Nanobody design against a Leptotrichiaceae UPF0033 protein

The target is a UPF0033 domain-containing protein from Leptotrichiaceae, possibly just one domain of it. Its site combines a loop with neighbouring helical surfaces.

Target sequence: MIKINCMGYNCPLPVIMLREKYPLIMSGKKILLVTDHNLAVQNIEYYCSLNNLEYKSEEVLKGVWEITVSK

Starting nanobody (VHH): QVQLVESGGGLVQAGGSLRLSCVVSGSISSNSIIGWYRQAPGKQRELVAAIDSAGSFDYVDSVKGRFTISKDNAKKTVYLQMNSLKPEDTADYFCNLLDFVPGDPDVWGQGTQVTVSS

Structure prediction before any mutation:
């Protein structure tokens, strides 16, 4: 599992960092992205839906979200 | 059909400033993101800053507080104001159009060279 630490980053950086891993996702790798921005979670979910990627979002601590992404 | 043209690079002494421009021509979607990237000799291209269509923006940590990204929608131009330049900022700077369409090739400009002398 590949970790992307997006704590402290505003939009649009988190979705860009995920998008940069698209070739790895399509190769079968799983991504764990961590963010403290609710809007970044929404943008990532939208990106995943448009790209037919599987995702699961979870608020693991107050104001901290983990998003797992796979093909 | 979309073209990006960077300009504003040059030679500047450490502590100096430059403003880069990225002029976008052609049709772009309302979901488009413009990013500034840089590539130093022998290194991989790295993200510097990005701004989305809603005007949200951020920077990588190495430039935060020194660089400012902005846009002028009427001129279809995205700017990168670079202040307090350091020799490690020396690189070829590229703007890039990203969208959310899966697997689409990125649209890149030709780049503009920034050289910061000590």

Numbering is sequential along each chain, not an antibody scheme. All structures and binding outcomes here are predictions, with no affinity measurements behind them. Each mutant is built on and compared with the incumbent, the best design so far. Replacements are always in the binder.

Initially, the binder's CDR2 lies along the target's Y9 to L13, with framework L47 against L13 and CDR1 I33 against P12 and I16. CDR3 reaches the target's helical residues, including V15, R19, Y46 and Y47.

The first mutant, S56Q with D58A, has sharply reduced predicted binding. Q56 keeps the contact with target C11. D58 rests against target Y9, N10 and L13 and hydrogen-bonds to the N10 backbone; alanine gives up that bond and Y9, which may explain the drop.

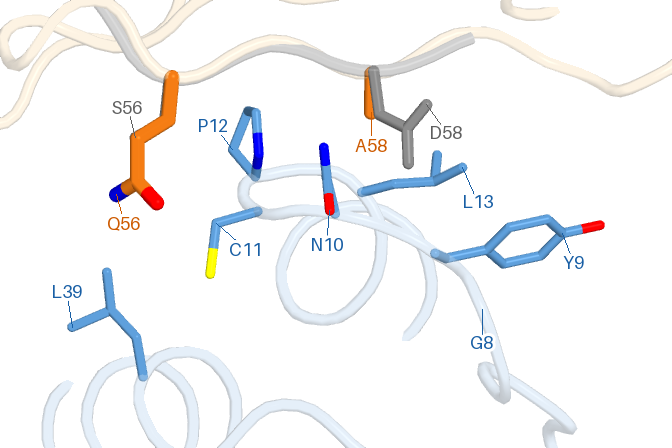
D58A and S56Q near target Y9, N10, C11 and L13, with old side chains gray, new ones orange and target residues blue. Here and below, any dashes link polar atoms that lie close in one sampled model; the text counts only contacts that most of the models share.

G103N, in CDR3, is predicted to be neutral. Glycine has no lasting target contact, and asparagine only grazes target Y22.

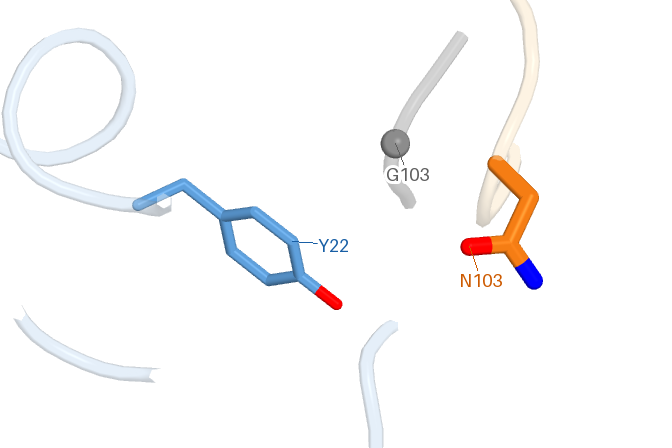
G103N beside target Y22.

A50R, in CDR2, is predicted to be strongly deleterious. Alanine sits against the ring of target P12, while the mutant cannot be placed reliably. A long, charged side chain probably fits poorly in this nonpolar spot.

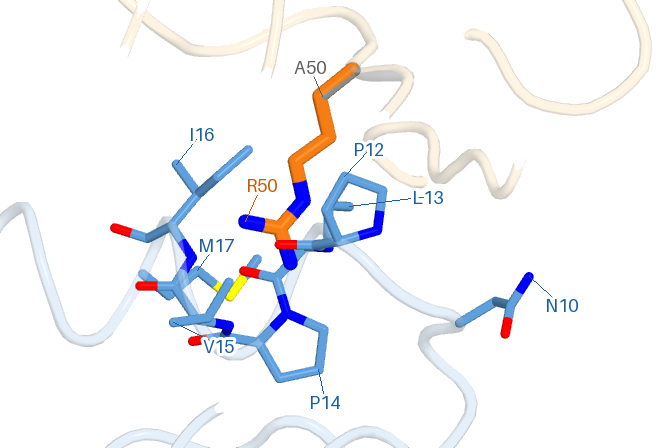
A50R overlaid on the incumbent's pose, near target P12, L13 and I16.

Combining I33L, D58K, L98Y and D104L greatly reduces predicted binding. No dependable complex emerges. The mutant alters residues facing target N10, P12, I16 and R19 all at once, so no single cause can be assigned.

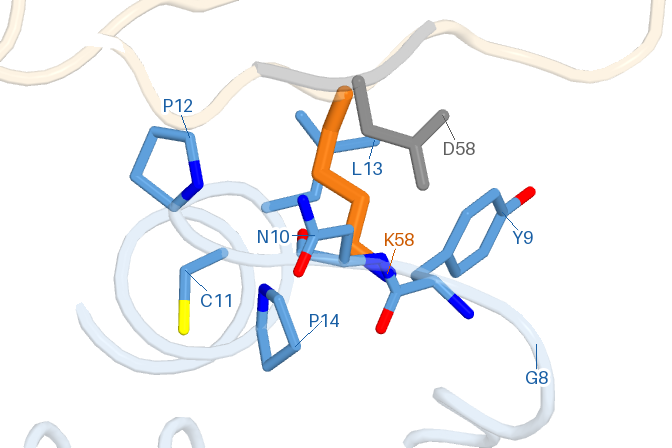
D58K overlaid on the incumbent's pose, near target Y9, N10 and L13.

With A50E and D99E, predicted binding is also much reduced, and the pose is again uncertain. D99 only brushes target R19, so the likelier cause is another large, charged residue against target P12.

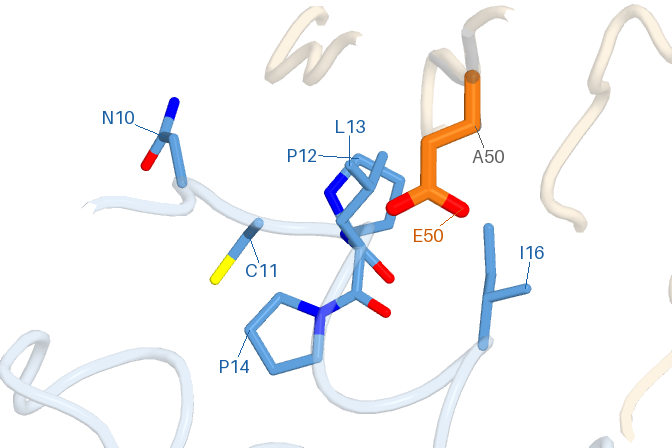
A50E overlaid on the incumbent's pose, near target P12 and L13.

S56T, D58Y, F100Y and P102V together are predicted to be deleterious. T56 keeps target C11, and in CDR3, Y100 adds target L50 while V102 adds target Y22 and Y47. But Y58 retains only target L13, and binder L47 and L98 lose L13 and I16 respectively. These losses may outweigh the gains.

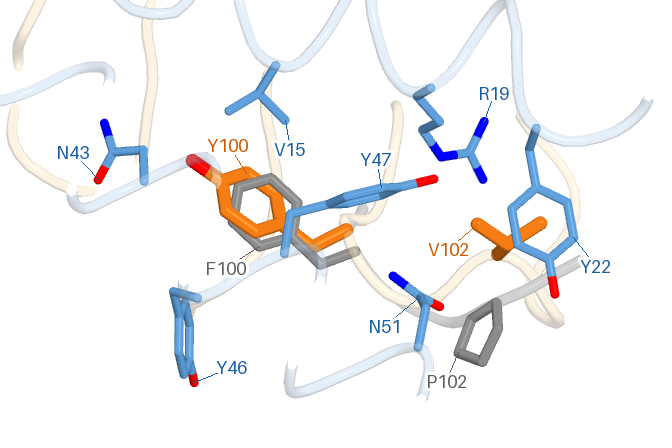
F100Y and P102V near target V15, Y22, Y46, Y47 and N51.

S56N with P102I improves predicted binding, and this mutant becomes the incumbent. N56 touches target C11 as serine does. Where proline meets only target N51, isoleucine also reaches R19, Y22 and Y47, and its backbone hydrogen-bonds to N51. That broader contact is a plausible source of the gain, though neither replacement is tested alone.

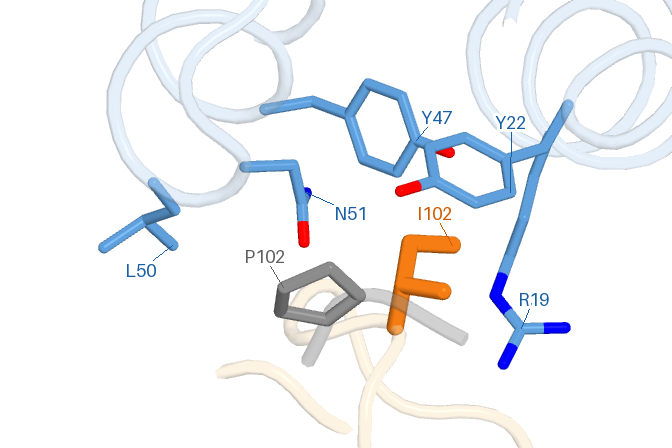
P102I among target R19, Y22, Y47 and N51.

V101T with I102V leaves predicted binding unchanged. Position 101 skims target L50 and N51 either way. V102 loses target R19 and Y47 but keeps Y22 and the N51 bond, suggesting that isoleucine's extra reach is dispensable.

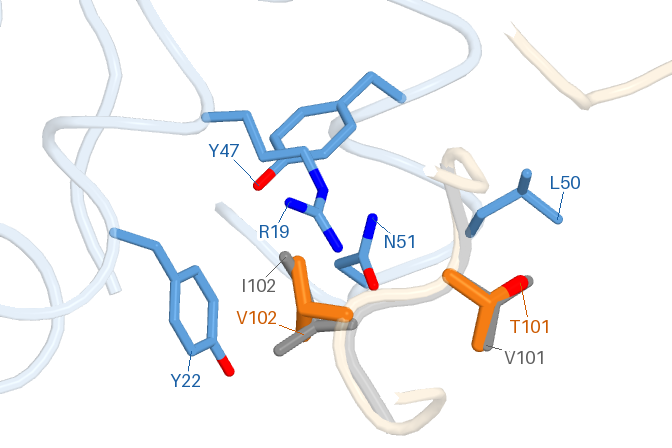
I102V and V101T near target Y22, Y47, L50 and N51.

The combination N31F, D58H, Y59L and V101T is predicted to be highly deleterious. F31 in CDR1 settles against target Y46, and T101 changes little. H58 keeps aspartate's neighbours but not its bond to target N10, L59 loses a faint contact, and binder L47 leaves target L13. Disturbance along the target loop is the likely cost.

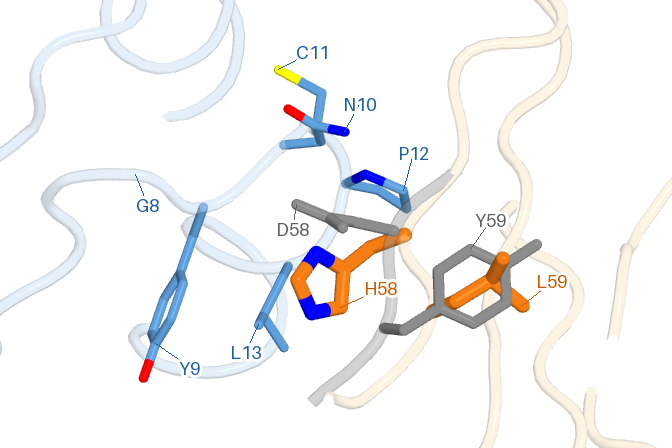
D58H and Y59L beside target Y9, N10 and L13.

Y59P with L98F is predicted to be neutral. In the incumbent, L98 leans on target R19; phenylalanine adds I16. P59 stays peripheral, and binder D61 gains target Y9, while binder D99 loses a backbone hydrogen bond to R19. The changes may offset each other.

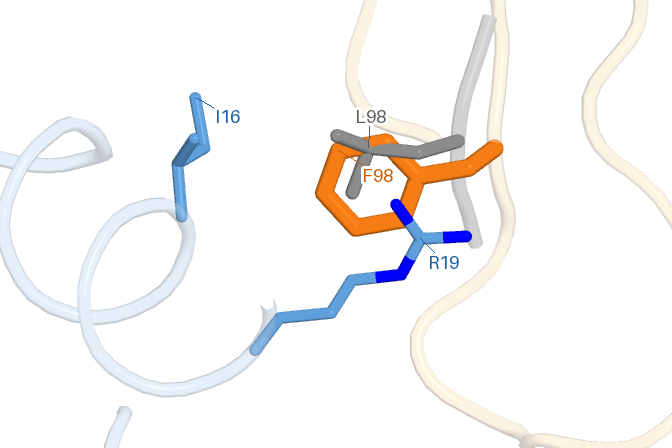
L98F beside target I16 and R19.

A50G reduces predicted binding. Without the methyl group, contact with target P12 becomes marginal. New contacts, including a hydrogen bond from binder Y37 to target E20, apparently do not compensate. Alanine seems to fill a small space that glycine leaves open.

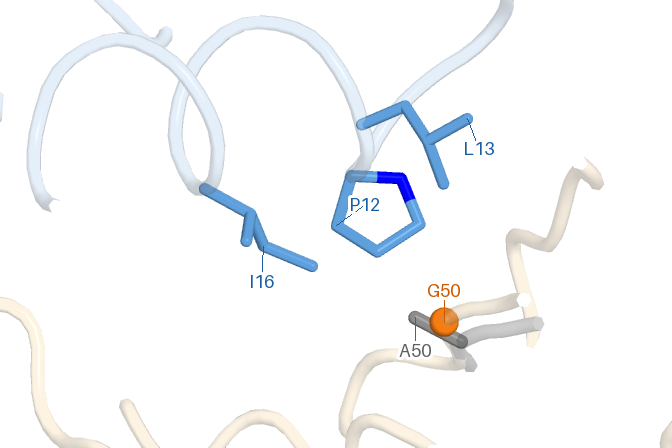
A50G near target P12, L13 and I16.

L98W is predicted to be beneficial and joins the incumbent. Leucine meets only target R19, whereas tryptophan spans V15, I16, R19 and Y47. Its broad ring system suits nonpolar side chains and the flank of an arginine. Binder F100 gives up V15 and Y47, and binder D99 its R19 bond, so tryptophan seems to take over the patch.

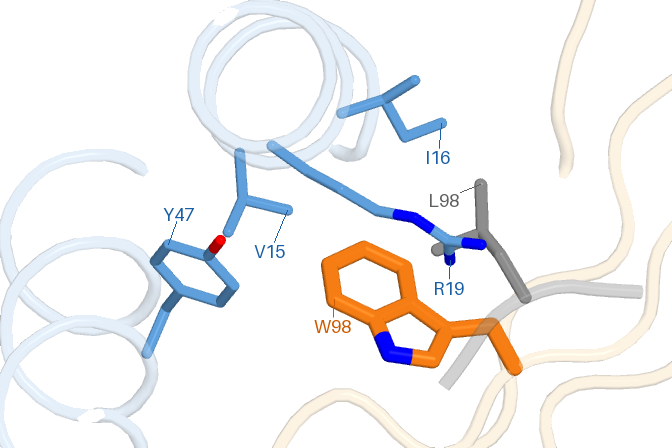
L98W among target V15, I16, R19 and Y47.

Predicted binding is far lower with D58F, Y59A, W98H and D106Y. F58 retains only target L13, A59 touches nothing consistently, and binder F57 loses a hydrogen bond to target N10. H98 hydrogen-bonds to target R19 but vacates V15 and Y47, which binder F100 reclaims. Y106 forfeits a salt bridge to R19. Any of these losses could contribute.

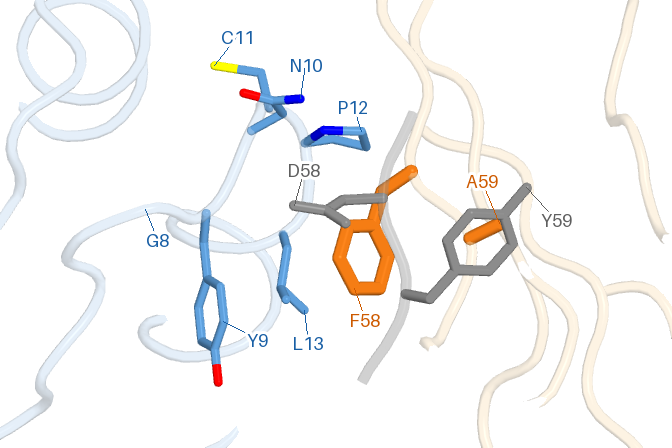
D58F and Y59A beside target Y9, N10 and L13.

F100M leaves predicted binding unchanged. With W98 present, F100 rests against target N43. Flexible methionine instead reaches target Y46 and Y47, with a backbone hydrogen bond to N51. The contacts do not explain why this brings no gain.

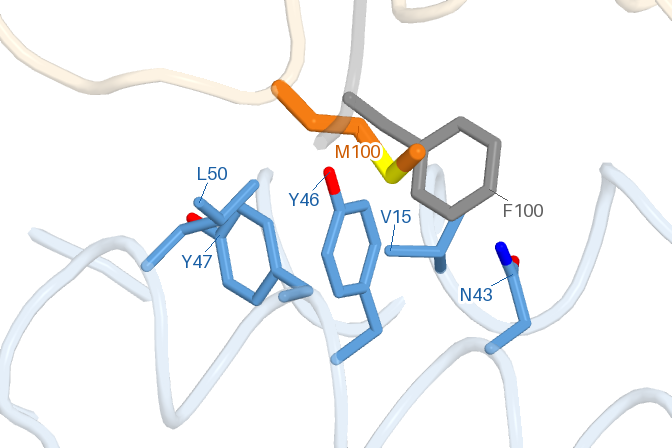
F100M near target N43, Y46 and Y47.

I51L, D58N, Y59F and G103D together are predicted to be severely deleterious. Positions 51, 59 and 103 have at most faint contacts before and after. N58 preserves the hydrogen bond to target N10 but loses Y9, and binder L47, A50 and F57 also lose contacts with this stretch. Keeping that bond is evidently insufficient here; aspartate's charge may matter too.

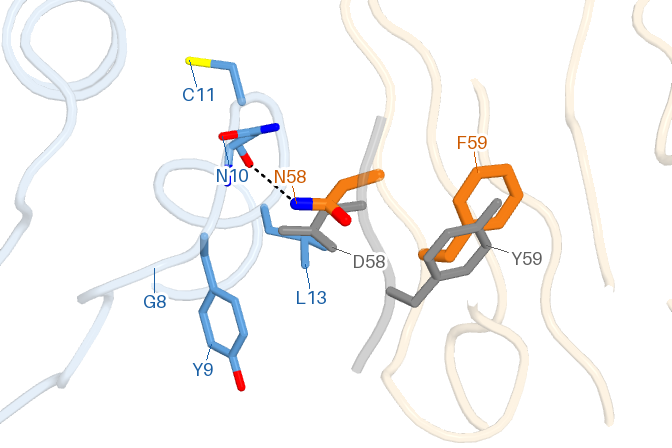
D58N and Y59F beside target Y9, N10 and L13.

I102L is predicted to be neutral. In the W98 incumbent, position 102 merely skirts target L50, and leucine does the same.

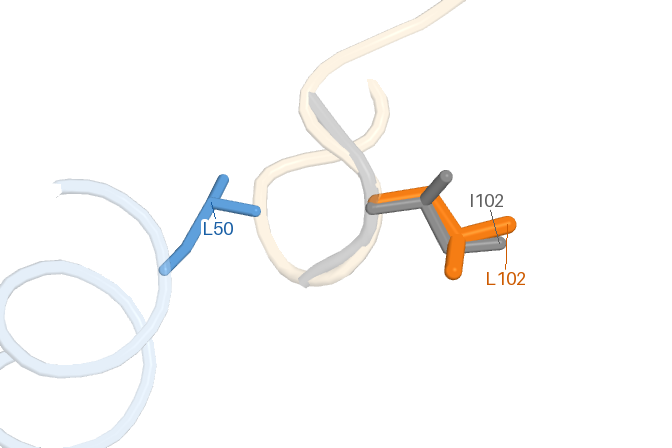
I102L beside target L50.

D106Y, in CDR3, reduces predicted binding by itself. Tyrosine lies against target R19 but cannot reproduce aspartate's salt bridge, which suggests that the charge pairing is worth more than ring contact.

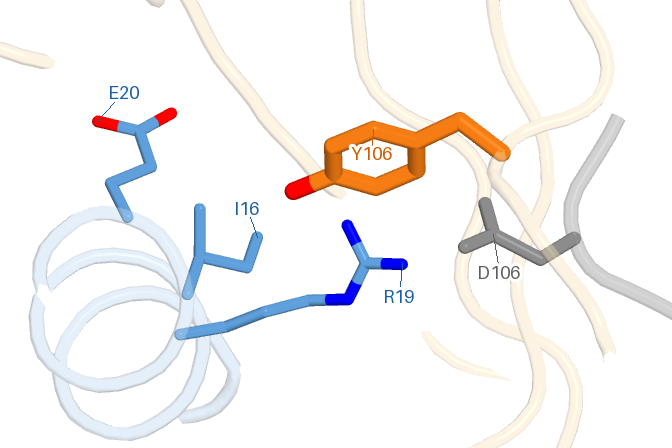
D106Y near target I16, R19 and E20.

Predicted binding is improved by S30D, F100M, I102L and D104E, which are all carried forward. M100 trades target N43 for Y46, Y47 and L50. E104 comes within light reach of target R19, while D30 and L102 make no persistent contact. F100M and I102L are each neutral alone, so the gain may come from the combination or the added negative charge; the contacts do not settle it.

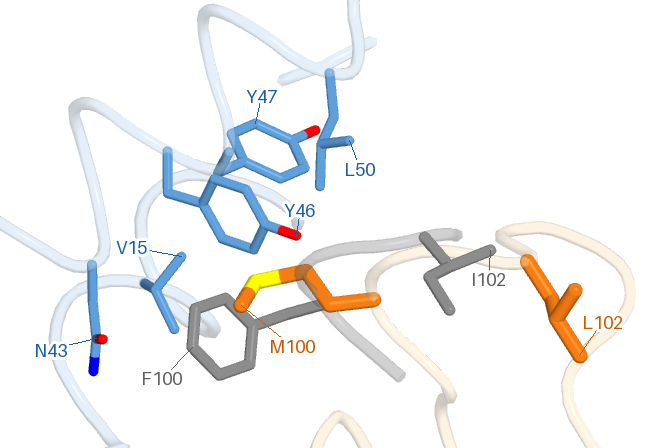
F100M and I102L near target Y46, Y47 and L50.

I33V, D52L, N56D and F57W together greatly reduce predicted binding. V33 keeps target P12 and I16, and L52 keeps P12. However, D56 leaves target C11, W57 loses the backbone hydrogen bonds to N10 and C11, and binder M100 shifts off target Y46 and Y47. Loss of the CDR2 backbone pairing is a plausible cause.

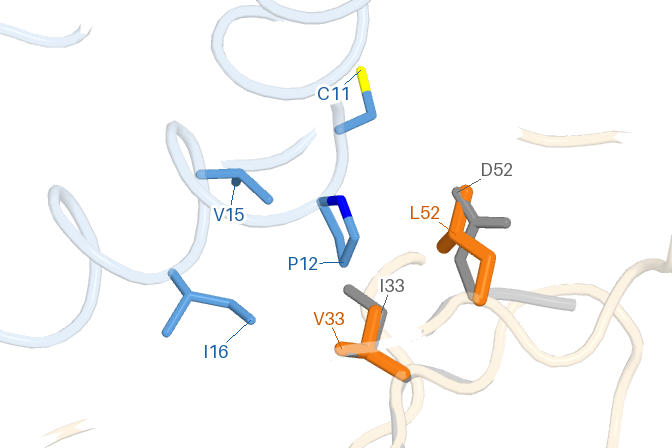
I33V and D52L near target P12 and I16.

The best design carries S30D, S56N, L98W, F100M, I102L and D104E. Its predicted binding is greatly improved over the start, and its interface is modelled with confidence.

Final sequence: QVQLVESGGGLVQAGGSLRLSCVVSGSISDNSIIGWYRQAPGKQRELVAAIDSAGNFDYVDSVKGRFTISKDNAKKTVYLQMNSLKPEDTADYFCNLWDMVLGEPDVWGQGTQVTVSS

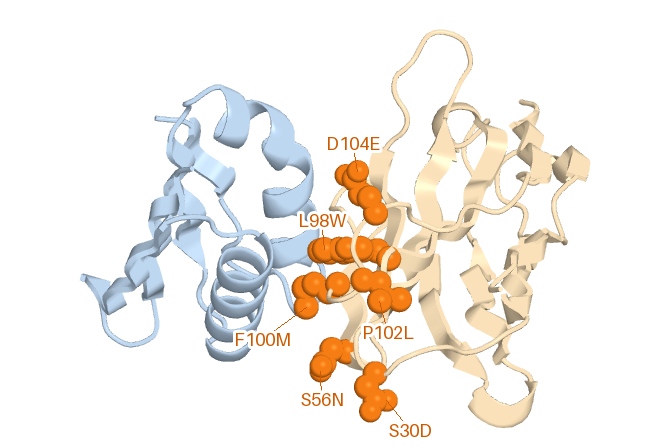
The final complex, target pale blue and binder pale orange, with side chains that differ from the start as orange spheres.

At the target's Y9 to L13 stretch, the predictions favor preserving the binder's close fit. That means alanine at 50 against P12, backbone hydrogen bonds from F57 to N10 and C11, and D58 bonding to N10, supported by I33, L47, D52, N56 and D61. Glycine or a large charged residue at 50 is best avoided. Every mutant replacing D58 has reduced predicted binding, although each carries other replacements too.

On the helices, the predictions favor a large aromatic, tryptophan, at binder position 98 to cover target V15, I16, R19 and Y47, and aspartate rather than tyrosine at 106 to pair with R19. A hydrophobic residue suits position 100 near target Y46, Y47 and L50, with methionine and phenylalanine comparable. Binder positions 101 to 103 tolerate modest changes and seem to offer the most freedom.